# Nanobody design against a Stentor coeruleus glutaredoxin domain

The target is a glutaredoxin domain-containing protein from Stentor coeruleus. The site is a largely helical surface where hydrophobic side chains lie among acidic ones.

Target sequence: MGCSCSGERGCEEPKDLTEPLFTEIVNSQIEEHEILLYTLAECEKCKKAKNILKQSGVEFEYFDLDKLQDDKKILYTLQKMTNYRKAPYFFYKGTYKGGLHDLEGLIQHGFIK

Starting nanobody: QVQLQESGGGLVQAGGSLRLSCAASGNTFSNYVMGWYRQAPGKEREFVAGIAKTTILLADSVKGRFTISRDNAKNTVYLQMNSLKPEDTAVYYCAAADRNTFEEYWGQGTQVTVSS

Computed backbone of the complex, before any changes:
Amino acid sequence: MGCSCSGERGCEEPKDLTEPLFTEIVNSQIEEHEILLYTLAECEKCKKAKNILKQSGVEFEYFDLDKLQDDKKILYTLQKMTNYRKAPYFFYKGTYKGGLHDLEGLIQHGFIK
Amino acid sequence: QVQLQESGGGLVQAGGSLRLSCAASGNTFSNYVMGWYRQAPGKEREFVAGIAKTTILLADSVKGRFTISRDNAKNTVYLQMNSLKPEDTAVYYCAAADRNTFEEYWGQGTQVTVSS
Repeated sequence: MGCSCSGERGCEEPKDLTEPLFTEIVNSQIEEHEILLYTLAECEKCKKAKNILKQSGVEFEYFDLDKLQDDKKILYTLQKMTNYRKAPYFFYKGTYKGGLHDLEGLIQHGFIK
Repeated sequence: QVQLQESGGGLVQAGGSLRLSCAASGNTFSNYVMGWYRQAPGKEREFVAGIAKTTILLADSVKGRFTISRDNAKNTVYLQMNSLKPEDTAVYYCAAADRNTFEEYWGQGTQVTVSS
């Protein structure tokens, strides 16, 4: 469950929570936004990722999943799509690029202005 | 926020075709990813097909036989069901999910019965 699941009883090894329509939502969002983050509001890596993008001045979008209904289903959907278990989930030009370290690398090498 | 109404269900012979429609009212239709689920007697509800703005997802069991489309001007999503089999017999439910909040909305369902 990434950065925010500590201590919550409902975060224990859940059954398959993938909702196929959520997969289609994510596909739609990554197509619509050149730079997209899925984040947890209380996650320090997620806060750093947002700050890096804000400071660079690029246009980006983010969704704080822990502020939405069904956050467990959404997180499970992302984990299944990416094979990665921790926020932030960073998408660039419709493709999963990883997390905070991958974002830092793309900015450092000038792929994102 | 959205109300969904299915239509087009009925009785059809195996090998036949049906076209289901789902009309959406209330909020802006473009805010929703639309889909179809079905539930046969004694079984859990299962995913059939979904459509976002441009992307489509079909369950493996219906690929090649079913197609999904949407008409945003009519606030309607369609499920074209071809080469129907008795195992396609179920109540078919329209579903909508908000692209920004992931909130889900469900129709009341329409019965499809495929006779051998």

Residues are numbered sequentially along each chain, not by an antibody scheme. The structures and all effects on binding are computed, not measured. Each variant is compared with the parent sequence, the best design up to that point.

## 1. Position 56

The binder's Ile56, in CDR2, grazes target Glu24. Swapping Ile56 to Leu gives a poorer predicted binder. Leucine is just as peripheral, while binder Tyr37 shifts its hydrogen bond from target Glu19 to the Leu17 backbone. The contacts offer no clear cause.

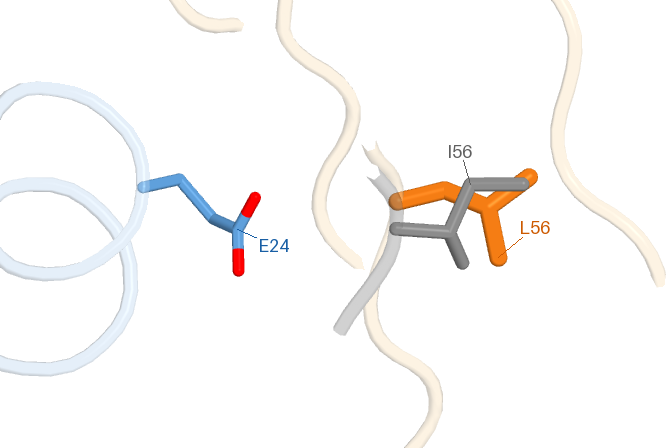
Ile56 to Leu beside target Glu24, with the old side chain gray, the new one orange and target residues blue. Dashes in these pictures mark polar contacts in a single prediction; the discussion ignores those that don't recur across predictions.

## 2. Position 101

This variant changes Thr101 to Lys in CDR3, where threonine brushes target Leu68. It is predicted to bind far worse. Lysine gains no contact, and binder Glu104 leaves target Phe22, so the loop may depend on threonine in an indirect way.

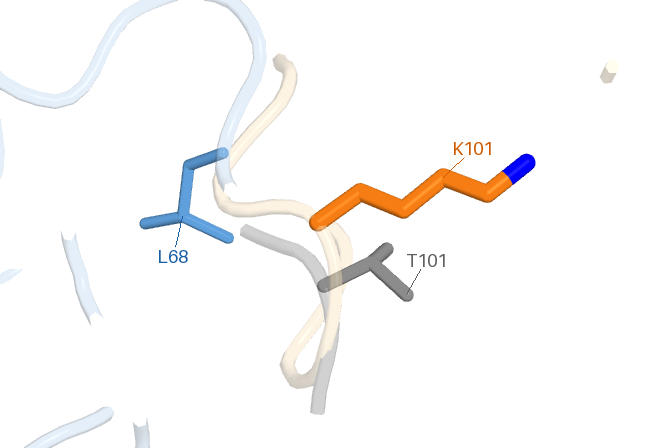
Thr101 to Lys near target Leu68.

## 3. Position 100

Asn100 to Arg replaces a CDR3 residue lying loosely against target Gln29, Phe63 and Leu68. The variant is a better predicted binder and becomes the parent sequence. The contacts are unchanged, but a positive charge plausibly suits this acidic surface.

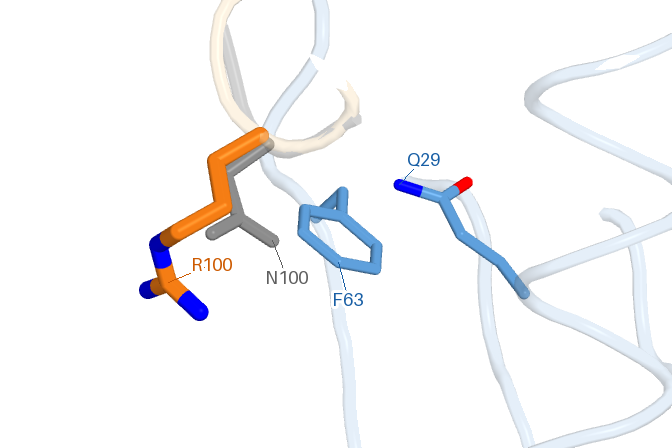
Asn100 to Arg near target Gln29 and Phe63.

## 4. Positions 50, 55 and 102

Gly50 to Tyr, Thr55 to Trp and Phe102 to Arg come together. Gly50 skims target Leu21, Thr55 hydrogen-bonds to Glu24, and Phe102 nestles among Phe22, Ile25, Val26, Leu68 and Ile74. The result is a far poorer predicted binder, with no reliable placement on the target. Added bulk or a charge in the hydrophobic patch could be responsible.

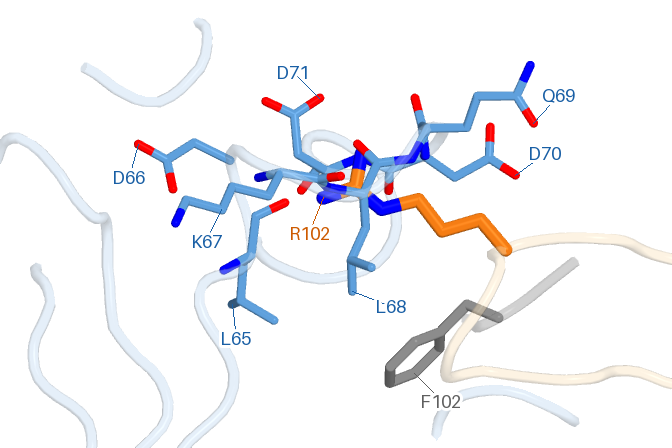
Phe102 to Arg, overlaid on the earlier pose, near target Leu65 through Asp71.

## 5. Positions 57, 98 and 99

The swaps are Leu57 to Phe, Asp98 to Ser and Arg99 to Gly. Leu57 rests on target Pro20 and Glu24, and Asp98 grazes Ile25. Arg99 hydrogen-bonds to Ser28 and, through backbone, Gln29, and forms a salt bridge with Glu32.

This variant is predicted to bind much worse. The pose shifts, Phe57 misses Pro20, and Gly99 keeps only the backbone bond. These losses probably contribute, though their effects cannot be separated.

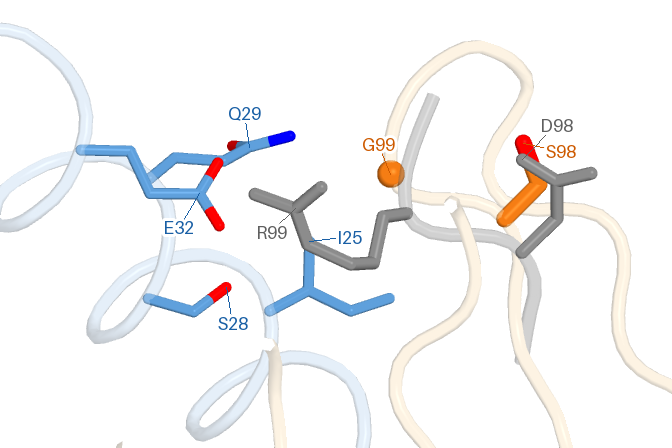
Arg99 to Gly and Asp98 to Ser near target Ile25, Ser28, Gln29 and Glu32.

## 6. Position 54

In CDR2, Thr54 hydrogen-bonds to target Glu31. With Thr54 to Arg, the nanobody is predicted to bind worse. Arginine does form a salt bridge with Glu31, but the cost of ordering a long side chain may outweigh it.

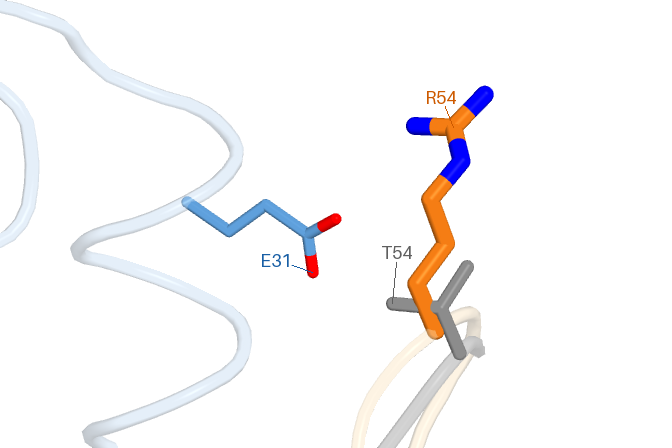
Thr54 to Arg beside target Glu31.

## 7. Position 99

Arg99 to Lys alters the residue linking CDR3 to target Ser28, Gln29 and Glu32. The variant is predicted to bind about as well, and the parent sequence stays. Lysine keeps the Glu32 salt bridge and the Gln29 backbone bond, suggesting that the lost Ser28 bond is dispensable.

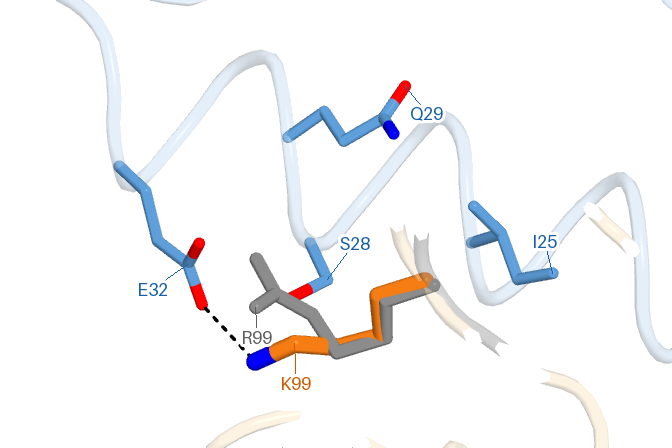
Arg99 to Lys near target Ile25, Ser28, Gln29 and Glu32.

## 8. Position 102

Phe102 to Asn changes the ring seated in the target's hydrophobic patch around Phe22 and Ile25. The variant is a far poorer predicted binder and has no dependable pose. A small polar amide presumably cannot cover the nonpolar surface that phenylalanine buries.

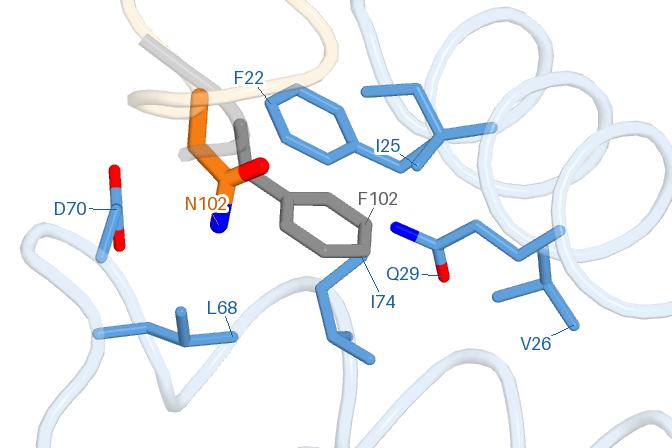
Phe102 to Asn near target Phe22, Ile25, Val26, Leu68 and Ile74.

## 9. Position 55

Thr55, hydrogen-bonded to target Glu24, is the site of Thr55 to Tyr. The nanobody is now predicted to bind much worse. Tyrosine lies against Glu24, Asn27, Ser28 and Glu31 without a hydrogen bond, probably a poor trade on so polar a surface.

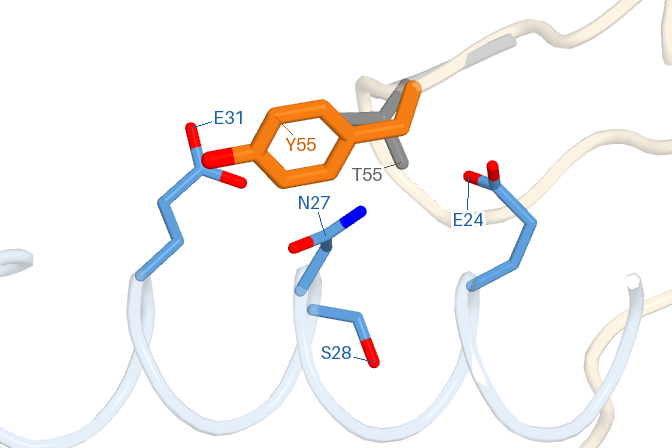
Thr55 to Tyr near target Glu24, Asn27, Ser28 and Glu31.

## 10. Position 57

Leu57 to Met replaces the side chain covering target Pro20 and Glu24. A poorer predicted binder results. Methionine keeps Glu24 but loses Pro20, and binder Ala97 loses target Ile25. Leucine's shape seems to fit better, even though binder Glu104 gains a salt bridge with target Lys73.

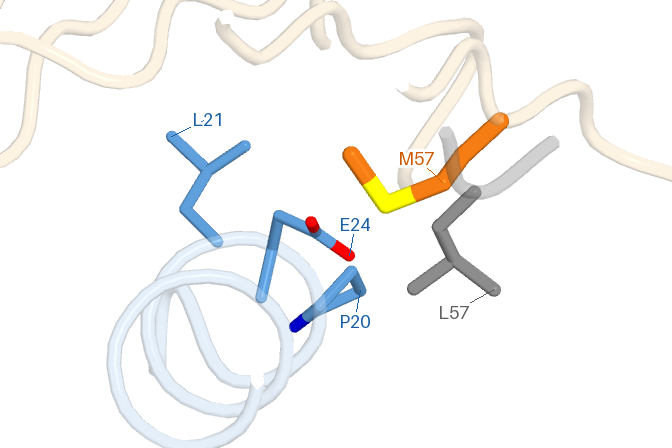
Leu57 to Met near target Pro20, Leu21 and Glu24.

## 11. Position 97

Ala97, at the base of CDR3, sits against target Leu21 and Ile25. Ala97 to Ser is predicted to bind far worse. Serine retains only the Ile25 contact, and its hydroxyl is probably costly to bury among hydrophobic side chains.

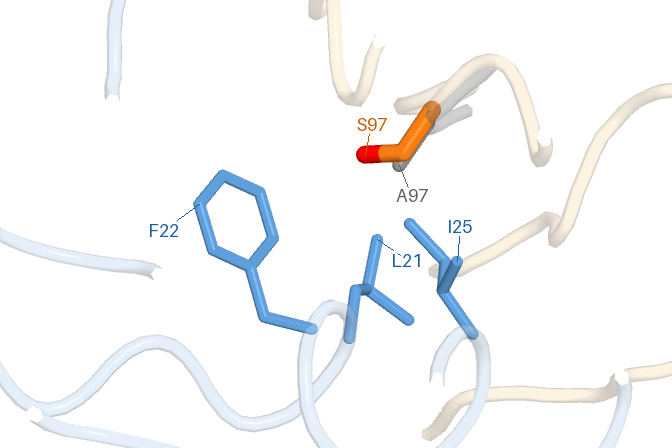
Ala97 to Ser near target Leu21, Phe22 and Ile25.

## 12. Positions 33, 55 and 104

This variant combines Val33 to Ala, Thr55 to Ser and Glu104 to Thr. Val33, in CDR1, contacts target Glu24 and Ile25, and Thr55 bonds to Glu24. Glu104 touches Phe22 and Glu19, its charge close to both Glu19 and Asp70.

It is a better predicted binder and takes over as the parent sequence. Ala33 meets Leu21, Ser55 keeps the Glu24 bond, and Thr104 only brushes Phe22. Binder Ala52 and Phe102 gain contact with target Glu24 and Tyr38, respectively. Relief of charge repulsion is a plausible reason, but no swap is tested alone.

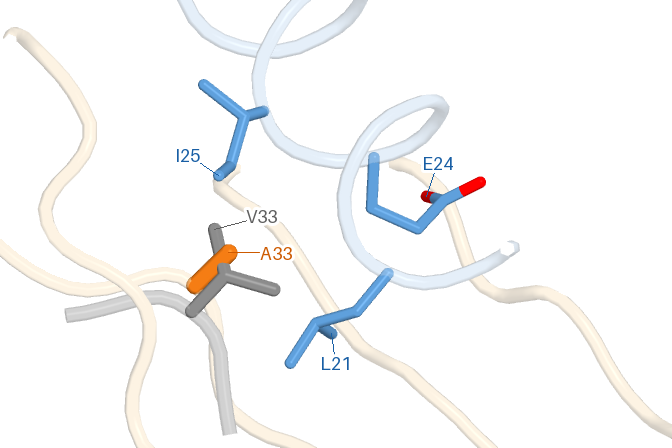
Val33 to Ala near target Leu21, Glu24 and Ile25.

## 13. Position 55

Ser55 to Gln changes the residue now bonded to target Glu24. The variant is predicted to bind better and is carried forward. Glutamine lies on Ser28 and hydrogen-bonds to Glu31, apparently adding reach while keeping a polar partner, which tyrosine lacks. Binder Tyr37 also moves to target Leu17, but it does so in poorer variants too.

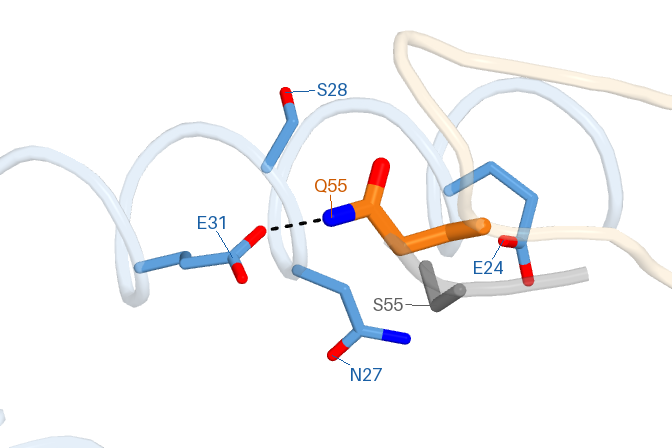
Ser55 to Gln near target Glu24, Asn27, Ser28 and Glu31.

## 14. Position 101

Thr101 still only grazes target Leu68. Swapping Thr101 to Val yields a much poorer predicted binder. Valine packs more closely on Leu68, so the contacts do not explain this. As the side chains are similar in shape, threonine's hydroxyl may matter, perhaps for loop conformation.

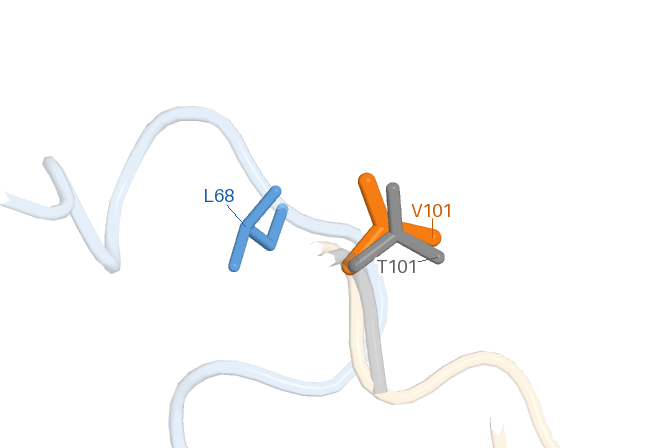
Thr101 to Val beside target Leu68.

## 15. Positions 56, 100 and 101

Here the swaps are Ile56 to Phe, Arg100 to Tyr and Thr101 to Leu. Ile56 and Thr101 skim target Glu24 and Leu68, respectively, while Arg100 by now forms a salt bridge with Glu61 and rests on Phe63.

The combination is predicted to bind far worse. Phe56 gains a backbone hydrogen bond with Glu24, and Tyr100 keeps Phe63 but loses the salt bridge. Earlier single swaps make the loss of Thr101 a suspect, without settling the cause.

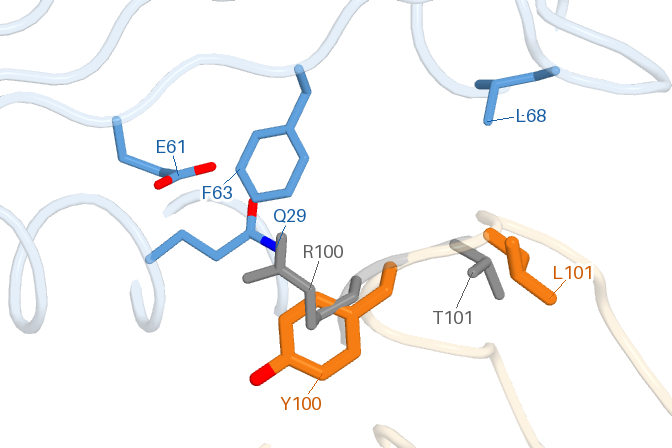
Arg100 to Tyr and Thr101 to Leu near target Gln29, Glu61, Phe63 and Leu68.

## 16. Positions 53, 100 and 103

Lys53 to His, Arg100 to Met and Glu103 to Thr remove three charges. Lys53 pairs with target Glu32, Arg100 pairs with Glu61, and Glu103 brushes Gln69 and Asp70.

The variant is predicted to bind about equally well and is not kept. Both salt bridges disappear, though Met100 still covers Phe63. Either the bridges add little, or removing an acid near Asp70 offsets their loss.

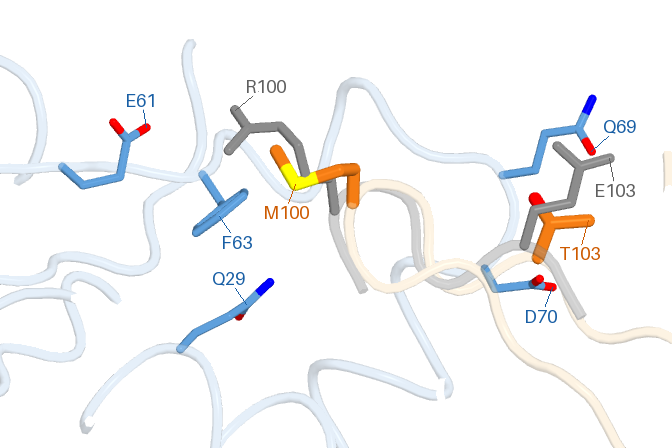
Arg100 to Met and Glu103 to Thr near target Glu61, Phe63, Gln69 and Asp70.

## 17. Positions 57, 99 and 100

Leu57 to Val, Arg99 to Gln and Arg100 to Val are made together. Leu57 covers target Pro20 and Glu24, Arg99 engages Ile25, Ser28, Gln29 and Glu32, and Arg100 meets Glu61 and Phe63.

This is a poorer predicted binder. Val57 misses Pro20, Gln99 loses Ser28 and Glu32, and Val100 makes only glancing contacts. Reduced packing and lost charge pairing may both contribute.

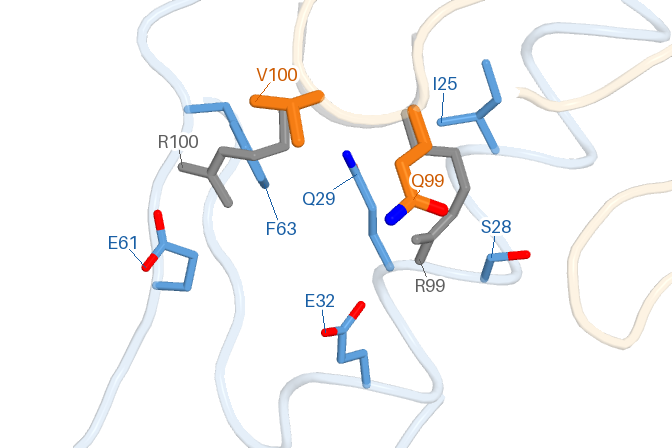
Arg99 to Gln and Arg100 to Val near target Ser28, Glu32, Glu61 and Phe63.

## What the target wants from a binder

The best design is variant 13, which differs from the start by Val33 to Ala, Thr55 to Gln, Asn100 to Arg and Glu104 to Thr. It is predicted to bind far better than the start, with a confidently modelled interface.

Final sequence: QVQLQESGGGLVQAGGSLRLSCAASGNTFSNYAMGWYRQAPGKEREFVAGIAKTQILLADSVKGRFTISRDNAKNTVYLQMNSLKPEDTAVYYCAAADRRTFETYWGQGTQVTVSS

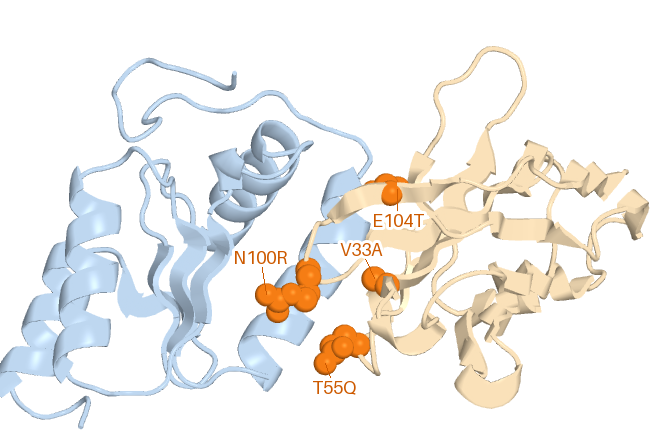
The final complex, with the target pale blue, the binder pale orange and side chains that differ from the start as orange spheres.

The predictions favor a hydrophobic center: binder Phe102 on target Phe22, Ile25, Val26 and Ile74, Ala97 against Leu21, and Leu57 over Pro20. The nanobody's framework adds Tyr37 and Trp106 on target Leu17, and Phe47 on Pro20.

Around that center, they favor binder Gln55 reaching target Glu31, arginine or lysine at 99 facing Glu32, and arginine over asparagine at 100, near Glu61. A neutral residue at binder position 104 may also help.

They argue against polar residues at binder positions 97 and 102, aromatics at 55, and replacing Ile56 or Thr101, light as those residues' contacts are. An added salt bridge, as with Arg54, does not by itself make a better predicted binder.